# Mutating a nanobody against a bacterial integrase

The surface this nanobody covers combines helices, strands and a loop of an integrase from Gammaproteobacteria, and it mixes hydrophobic side chains with polar and charged ones. None of these binders has been made or tested; all structures and outcomes are computed.

Target sequence: MAVNLTETAIRALKAKKTSFYVWSNSSQRGTGRLGVKVQSSGSKIFYFRYYVEKGKKERFIQLGIWPEMKLATANELAKKYGAWLIEGKDPQAELERQQFAEQQRIQLHQSQGSLKH

Starting nanobody: QVQLQESGGGLVQAGGSLRLSCAASGTIVSINGMGWYRQAPGKEREFVATIHPFGYTSYADSVKGRFTISRDNAKNTVYLQMNSLKPEDTAVYYCAVNLNSEDGRRYWGQGTQVTVSS

Folding the sequences together gives this model.
């Protein structure tokens, strides 16, 4: 079910016996969708849902835990991830590439200095 | 498994400063949120601050304006600069990270003691 997410609406969500998602209704086609997973424990977690392989494979990325992460921040992240989808990039792969590529650069510069430990 | 190594705790007088560090290793999955939590004797663990890889931050009201969280994505390391420390900040501070995966699992460090004397 797609709804307008607000801080008040998220606070009012009640846990059920099994976890469930509530999805935002403000997504453009092909840019993924922000949602909140309500766990049976009562925890509320922002997720970004999107599709790869020409719509054949559904993917989820955890954005952060409510209320540590605010809705405004979750929306900004969903916009950034959606922009990568428009560019034909997989958001999870882009995050991994950023962290892995920088680690490789540092290791190359420090390879002689990282000998003990 | 993810390994977390905290450092930078210690004893400091009220009004002083400390800088905590936590390095994460042992994962091939990128790290999403990183943060700090604290637990005083006889109390429940409470949220202090979190930071996303893109730099978005969140703070508990009790530390806003005094504490600053930052991270170095290449080193998978998170920092907490704690200024204007008060005796009420005395606690074991725990580093926590979430992996960039669907299961929502959070990993915790062993904790580092911060003691603020009056």
């Amino acid at each position: 079910m797609a709804v307008n997410l607000t801080e008040t609406a998220i606070r009012a969500l009640k846990a059920k016996k099994t976890s469930f998602y509530v999805w935002s209704n403000s997504s453009q086609r092909g840019t993924g969708r922000l949602g909140v997973k309500v766990q049976s424990s009562g925890s509320k977690i922002f997720y970004f849902r999107y599709y790869v392989e020409k719509g054949k494979k559904e993917r989820f990325i955890q954005l952060g835990i409510w209320p540590e992460m605010k809705l405004a921040t979750a929306n900004e992240l969903a916009k950034k991830y959606g922009a990568w989808l428009i560019e034909g990039k997989d958001p999870q792969a882009e995050l991994e590439r950023q962290q892995f590529a920088e680690q490789q650069r540092i290791q190359l510069h420090q390879s002689q200095g990282s000998l003990k430990h | 498994q993810v390994q977390l190594q905290e450092s930078g705790g210690g004893l400091v007088q009220a009004g002083g400063s400390l800088r905590l560090s936590c390095a994460a290793s042992g994962t091939i999955v990128s790290i999403n949120g990183m943060g700090w939590y604290r637990q005083a004797p006889g109390k429940e663990r409470e949220f202090v601050a979190t930071i996303h890889p893109f730099g978005y931050t969140s703070y508990a009201d009790s530390v806003k304006g005094r504490f600053t969280i930052s991270r170095d994505n290449a080193k998978n390391t998170v920092y907490l600069q704690m200024n204007s420390l008060k005796p009420e900040d005395t606690a074991v501070y725990y580093c926590a990270v979430n992996l960039n995966s669907e299961d929502g699992r959070r990993y915790w460090g062993q904790g580092t003691q911060v003691t603020v004397s009056s």

Numbering runs sequentially along each chain rather than following an antibody scheme. Each mutant is built on and compared with the current lead, the best design so far.

## F54P

Is the F54P mutant predicted to bind more strongly or more weakly than the starting design? Far more weakly. The binder's F54, in CDR2, lies against the target's L77, K80, Y81, W84 and L95, a largely hydrophobic helical patch. With proline, no reliable binding pose emerges. Its small ring probably cannot fill the patch and may also distort the loop.

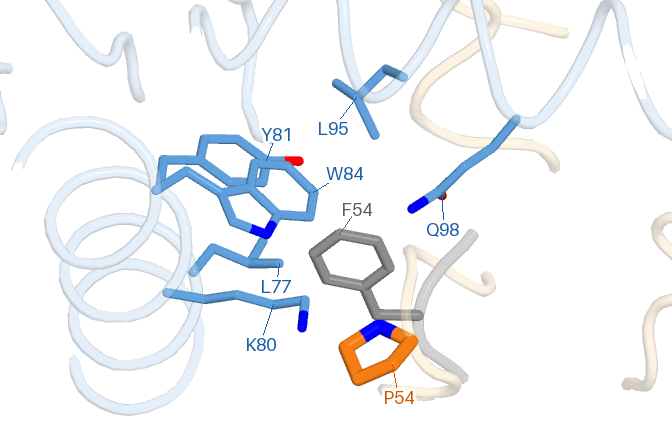
F54P beside target L77, K80, Y81, W84 and L95, with the old side chain gray, the new one orange and target residues blue. Only one of the repeated predictions is pictured each time, with dashes for its possible hydrogen bonds; some don't hold up in repeat predictions, and the text doesn't count them.

## N32R + H52I + Y56E

In what direction, if any, does N32R + H52I + Y56E move predicted binding? Downward. The binder shifts, and CDR1's R32 only grazes the target, whereas asparagine hydrogen-bonds to the backbone of target Q62 and L63. In CDR2, I52 adds target M69 to histidine's contact with L77. E56 keeps only T73 from tyrosine's packing on target T73, E76, L77 and K80, and puts a negative charge near E76. Repulsion is plausible, but no mutation can be singled out.

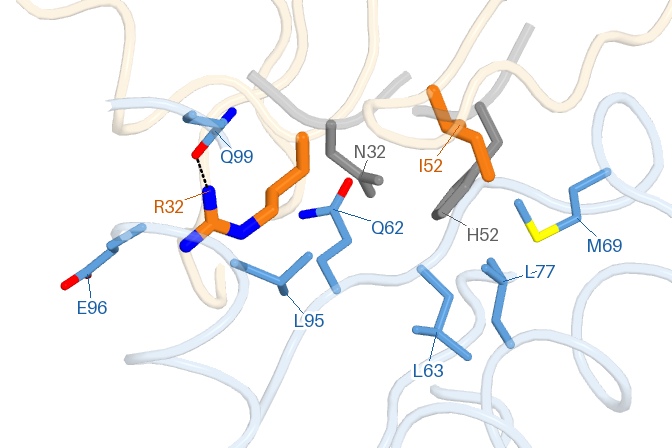
N32R and H52I with target Q62, L63, M69 and L77.

## S30H

Is S30H expected to be harmful or helpful? Neither, apparently. Histidine at this CDR1 position rests against target E96, as serine does. The binder moves, bringing its I28 and N76 against target I106 while its N32 loses the bond to target Q62, changes that may offset each other.

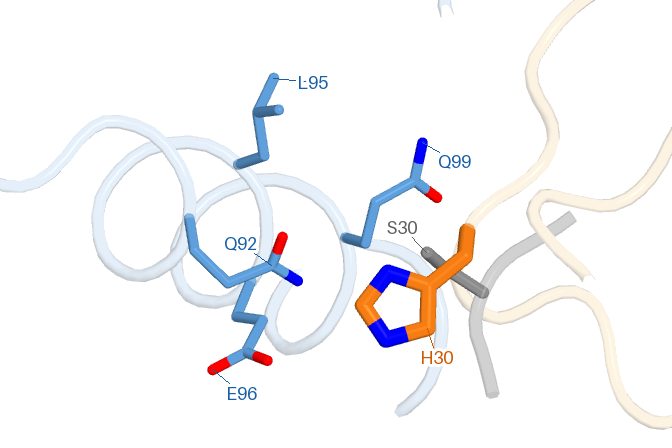
S30H near target L95, E96 and Q99.

## G33N

Which better describes the modelled G33N mutant, a stronger binder than the current lead or a weaker one? A stronger binder. Glycine in CDR1 makes no lasting contact, but asparagine's amide hydrogen-bonds to the backbone of target L63. The binder's N100 also gains a backbone-to-backbone bond with target Q62, while its I31 loses a bond to target Q99. Satisfying the strand's exposed backbone groups probably explains the gain. G33N is carried forward.

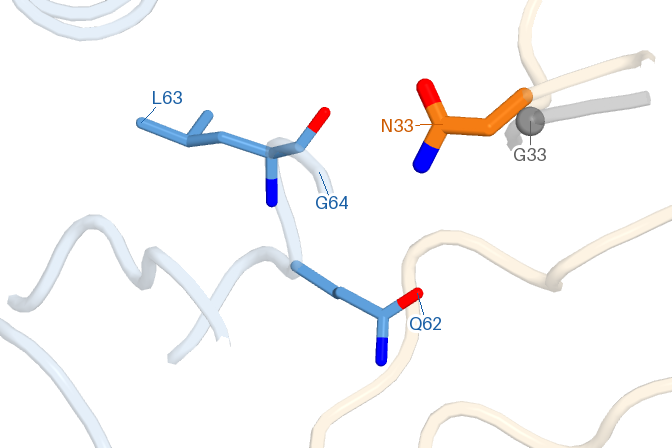
G33N beside target Q62, L63 and G64.

## H52Y

Which way, if at all, does H52Y push computed binding? Upward. In the current lead, CDR2's histidine touches target M69 and L77; tyrosine lies against M69 and T73. The binder's P53 takes over L77, its S30 meets E96, and its Y56 hydrogen-bonds to E76. Its N33, N100 and E102 lose bonds to the target's strands, so better packing around the larger ring may outweigh those losses. H52Y joins the current lead.

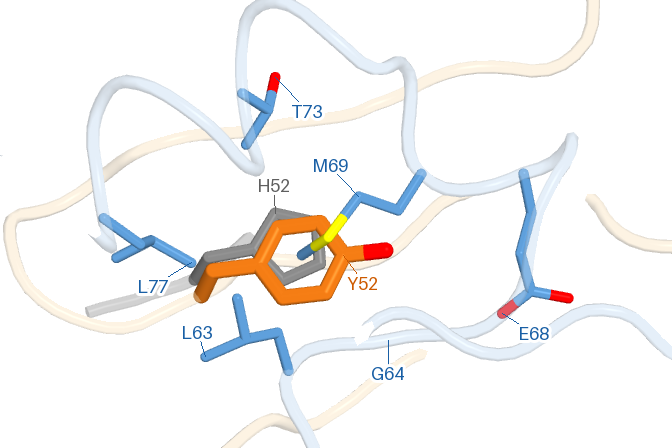
H52Y with target M69, T73 and L77.

## D103P

Does D103P hurt or help predicted binding? Neither, apparently. The CDR3 aspartate only brushes target Q62, and proline is similarly marginal near Q62 and Y47. The binder's G104 gains a backbone bond to Q62 as its N100 loses one to target Q92. This side chain seems to contribute little.

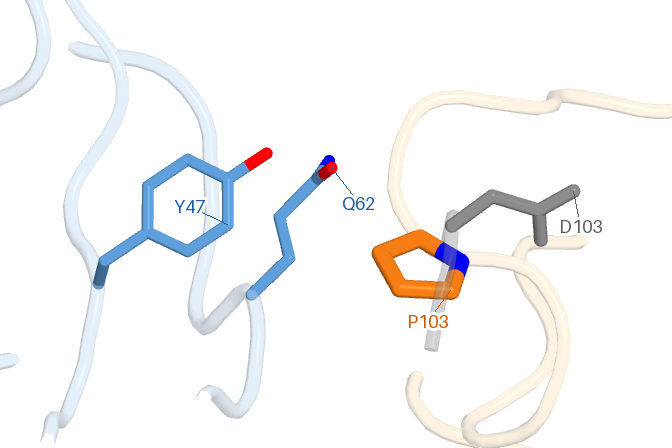
D103P near target Y47 and Q62.

## S30F + Y52F + N100P

Should S30F + Y52F + N100P make a stronger or a weaker binder? Neither; predicted binding is equivalent. In a shifted pose, binder F30 leaves target E96 for target Q98 and E102. Binder F52 retains M69 and T73, suggesting that the ring does the packing. CDR3's P100 trades asparagine's contacts with target Q92 and L95 for a backbone bond to Q62. Individual gains and losses could be cancelling.

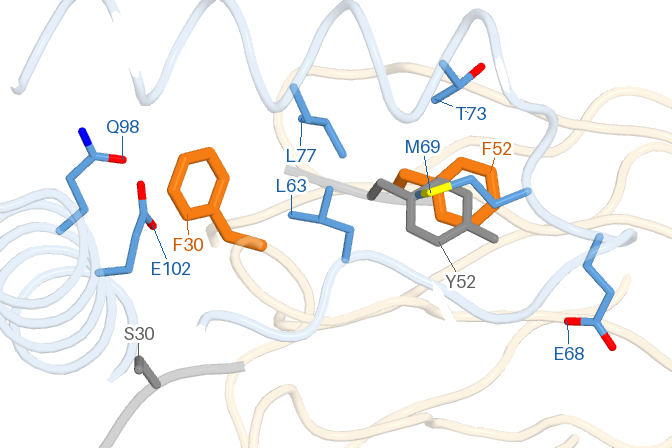
Y52F and S30F with target M69, T73, Q98 and E102.

## I28L + F54M + N98T

Where does I28L + F54M + N98T take modelled binding? Nowhere; it stays about level. Binder positions 28 (CDR1) and 98 (CDR3) hardly reach the target before or after. M54 keeps target K80 and Y81 but gives up L77 and W84, while the binder's N33, N100 and E102 regain their strand bonds. In this combination, a flexible hydrophobic chain appears an adequate substitute for the ring.

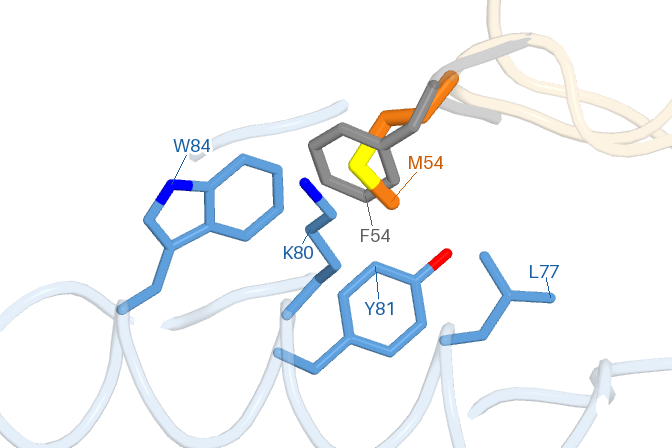
F54M against target L77, K80, Y81 and W84.

## S30F

Is S30F alone harmful or helpful in the prediction? Apparently neither. Phenylalanine extends serine's contact with target E96 to L95 and Q99. The binder's N100 swaps its bond to target Q92 for one to Q62, and its P53 leaves target L77. Covering more of this mostly polar helix brings no net benefit.

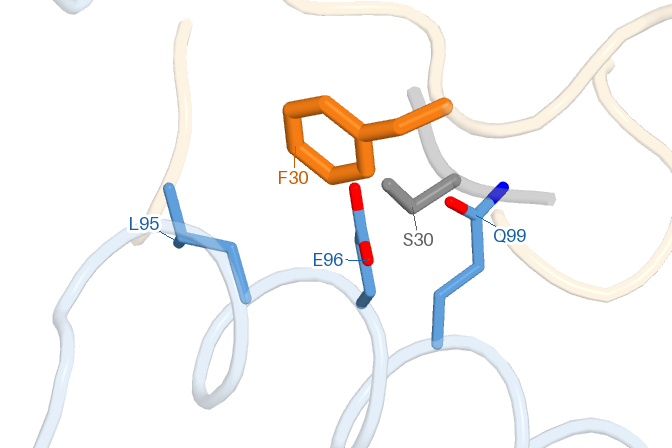
S30F along target L95, E96 and Q99.

## S30N

Is the S30N mutant computed to be stronger or weaker than the current lead? Neither; it is comparable. Contact with target E96 gives way to a hydrogen bond from the binder's backbone to target Q99, while binder N100 loses its bond to Q92. One polar contact seems simply to replace another.

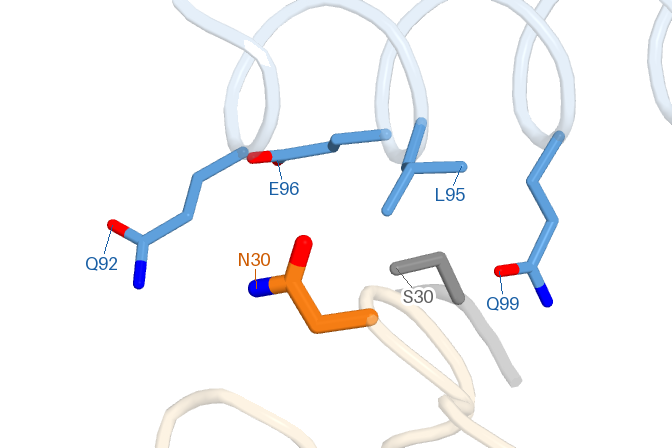
S30N near target Q92, E96 and Q99.

## Y52D

In what direction, if any, is Y52D expected to move binding? Sharply downward. Tyrosine covers target M69 and T73, whereas the aspartate mutant has no dependable pose. A short, charged side chain probably sacrifices that packing and is costly to bury beside methionine, with the target's acidic E68 nearby.

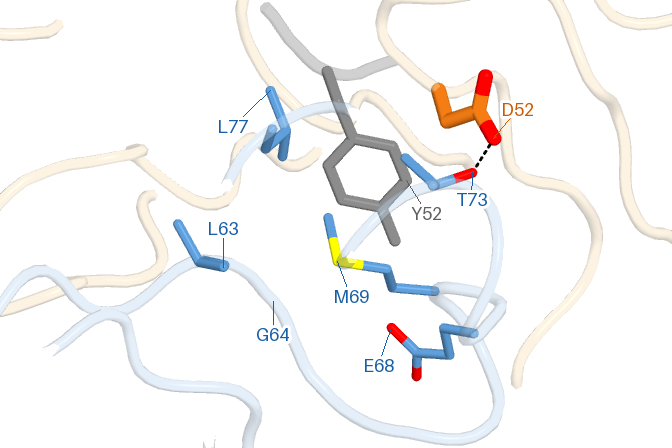
Y52D with target E68, M69, T73 and L77.

## G104L

Is G104L predicted to harm or to help? Neither, it seems. The CDR3 glycine scarcely meets target Q62; leucine rests on Q62, G64 and I65, and its backbone bonds to Q62. But the pose changes, and the binder's S30, N32 and P53 lose contacts as its I28, I31 and N33 gain others. The interface appears rearranged rather than improved.

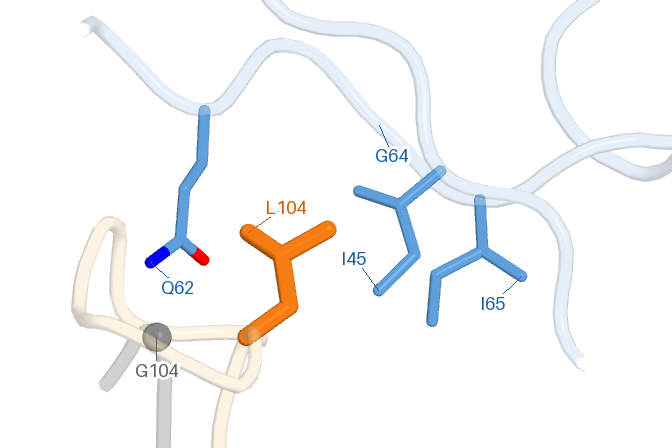
G104L with target Q62, G64 and I65, the old binder laid onto the new pose.

## F54G

Does the F54G mutant model as a stronger or a weaker binder? A much weaker one. Phenylalanine's packing on target L77, K80, Y81 and W84 vanishes, and glycine holds no contact in its place. The binder's S30 and A74 also lose touch with the target. As with proline, the hydrophobic patch is probably left unfilled.

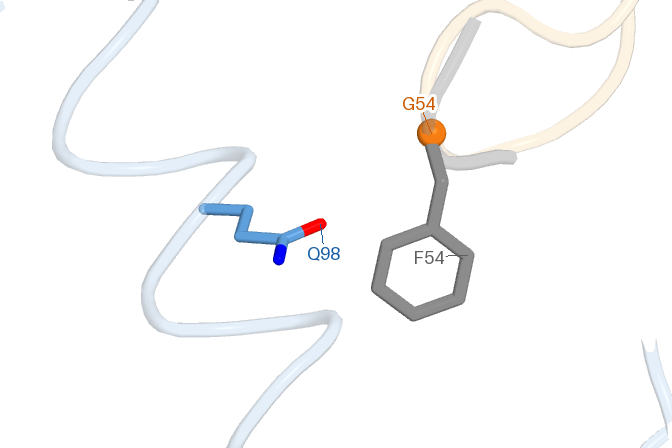
F54G with target Q98, the old binder laid onto the new pose.

## F54L + T57I + D103T

How, if at all, does F54L + T57I + D103T move predicted binding? Upward. Binder L54 keeps target K80 and W84, leaves L77 and Y81, and reaches L95. CDR2's I57 loses threonine's faint contact with target T73, and CDR3's T103 remains peripheral. In CDR1, I28 and I31 settle against target Q99 and L95, and N33 bonds to L63 again as N32 releases Q62. Leucine suits the hydrophobic patch, but its contribution is not isolated. All three mutations are carried forward.

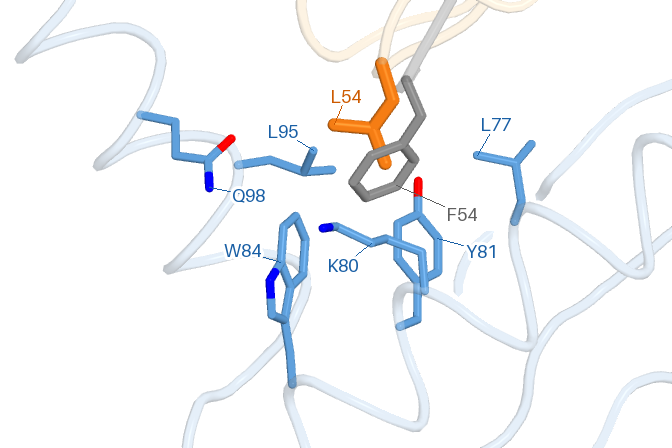
F54L among target L77, K80, Y81, W84 and L95.

## Y52F + N100P + G104A

Is Y52F + N100P + G104A harmful or helpful to computed binding? Very harmful, apparently. Binder F52 keeps target M69 and adds T73, and A104 stays marginal. In the current lead, binder N100 lies against target I61, pairs backbones with Q62 and hydrogen-bonds to Q92; proline only rests on L95. Lacking both a backbone NH and a side-chain amide, it is a plausible cause. However, Y52F and N100P are tolerated alongside S30F in an earlier lead, so any such cost depends on context.

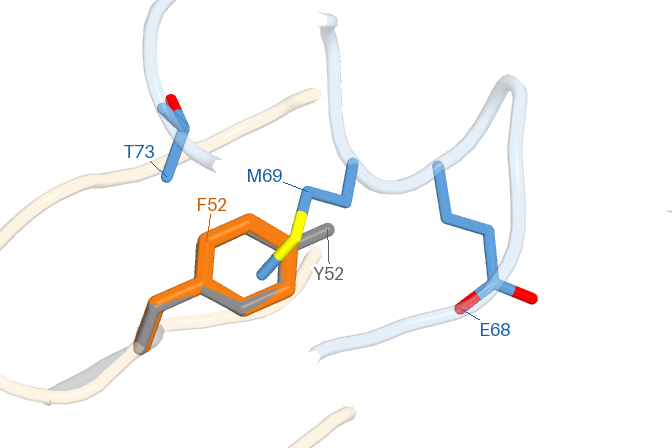
Y52F with target E68, M69 and T73, the old binder laid onto the new pose.

## S30T

Is the S30T mutant a stronger or a weaker binder by prediction? A weaker one. The binder's S30 now hydrogen-bonds to target Q99, whereas threonine rests against E96. Binder I28, I31 and N33 lose their contacts, although V29, N32 and N76 gain hydrogen bonds. Since larger residues are tolerated here in earlier leads, size alone is an unlikely cause; threonine's branching may unsettle this particular CDR1 arrangement.

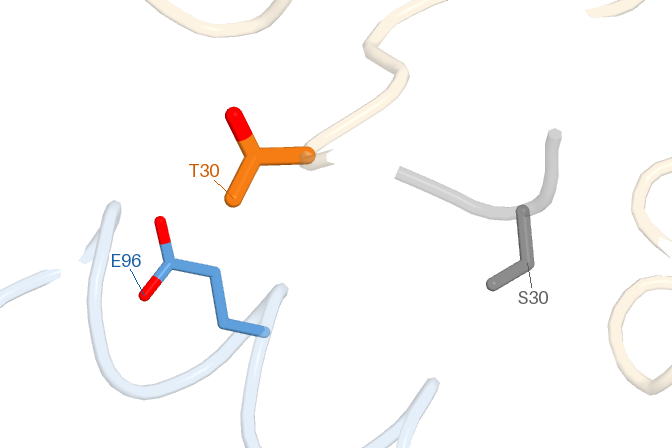
S30T near target E96, the old binder laid onto the new pose.

## Y56F

In which direction, if either, does Y56F send modelled binding? Neither; it stays put. Phenylalanine in CDR2 lies on target T73, E76 and L77 just as tyrosine does, suggesting that the hydroxyl is dispensable in the current lead.

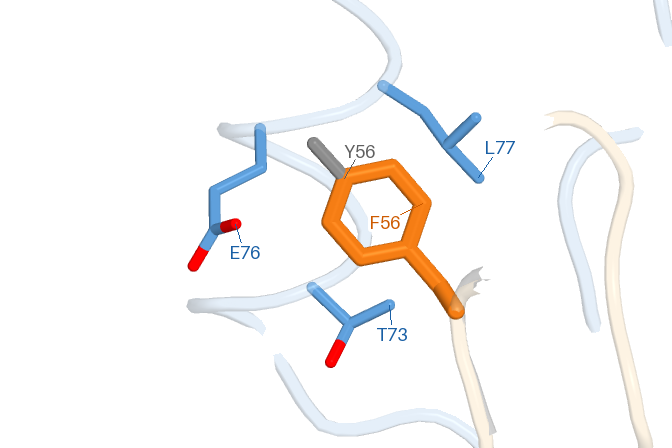
Y56F against target T73, E76 and L77.

## What this target wants from a binder

The best design carries G33N + H52Y + F54L + T57I + D103T. It is predicted to bind far better than the starting nanobody, with a confidently modelled interface.

Final sequence: QVQLQESGGGLVQAGGSLRLSCAASGTIVSINNMGWYRQAPGKEREFVATIYPLGYISYADSVKGRFTISRDNAKNTVYLQMNSLKPEDTAVYYCAVNLNSETGRRYWGQGTQVTVSS

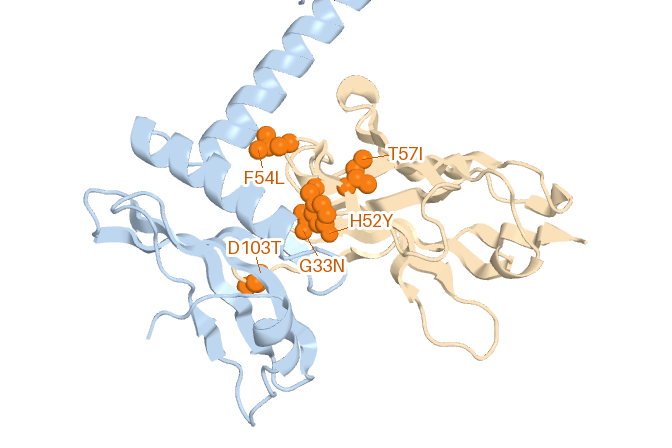
The whole final complex, with the target pale blue, the binder pale orange and side chains that differ from the start as orange spheres.

The predictions favor hydrophobic packing from CDR2. Binder position 54 needs a sizeable nonpolar side chain, such as leucine or phenylalanine, against the target patch around K80, W84 and L95. Position 52 does well with tyrosine on target M69, and position 56 accepts either tyrosine or phenylalanine over target T73, E76 and L77.

Along the target's strands, the predictions favor hydrogen bonding, with binder N33 meeting the backbone of L63 and binder N100 pairing with Q62. The binder's Y37, F47 and S58 surround target E68 in both the starting and final models, but their importance is untested.

The models argue against glycine or proline at binder position 54, aspartate at 52 and, in the final design, threonine in place of S30. Glutamate at 56 and proline at 100 deserve caution, though their evidence comes only from combined mutations. Extra bulk at 30 or 104 adds contacts without improving predicted binding.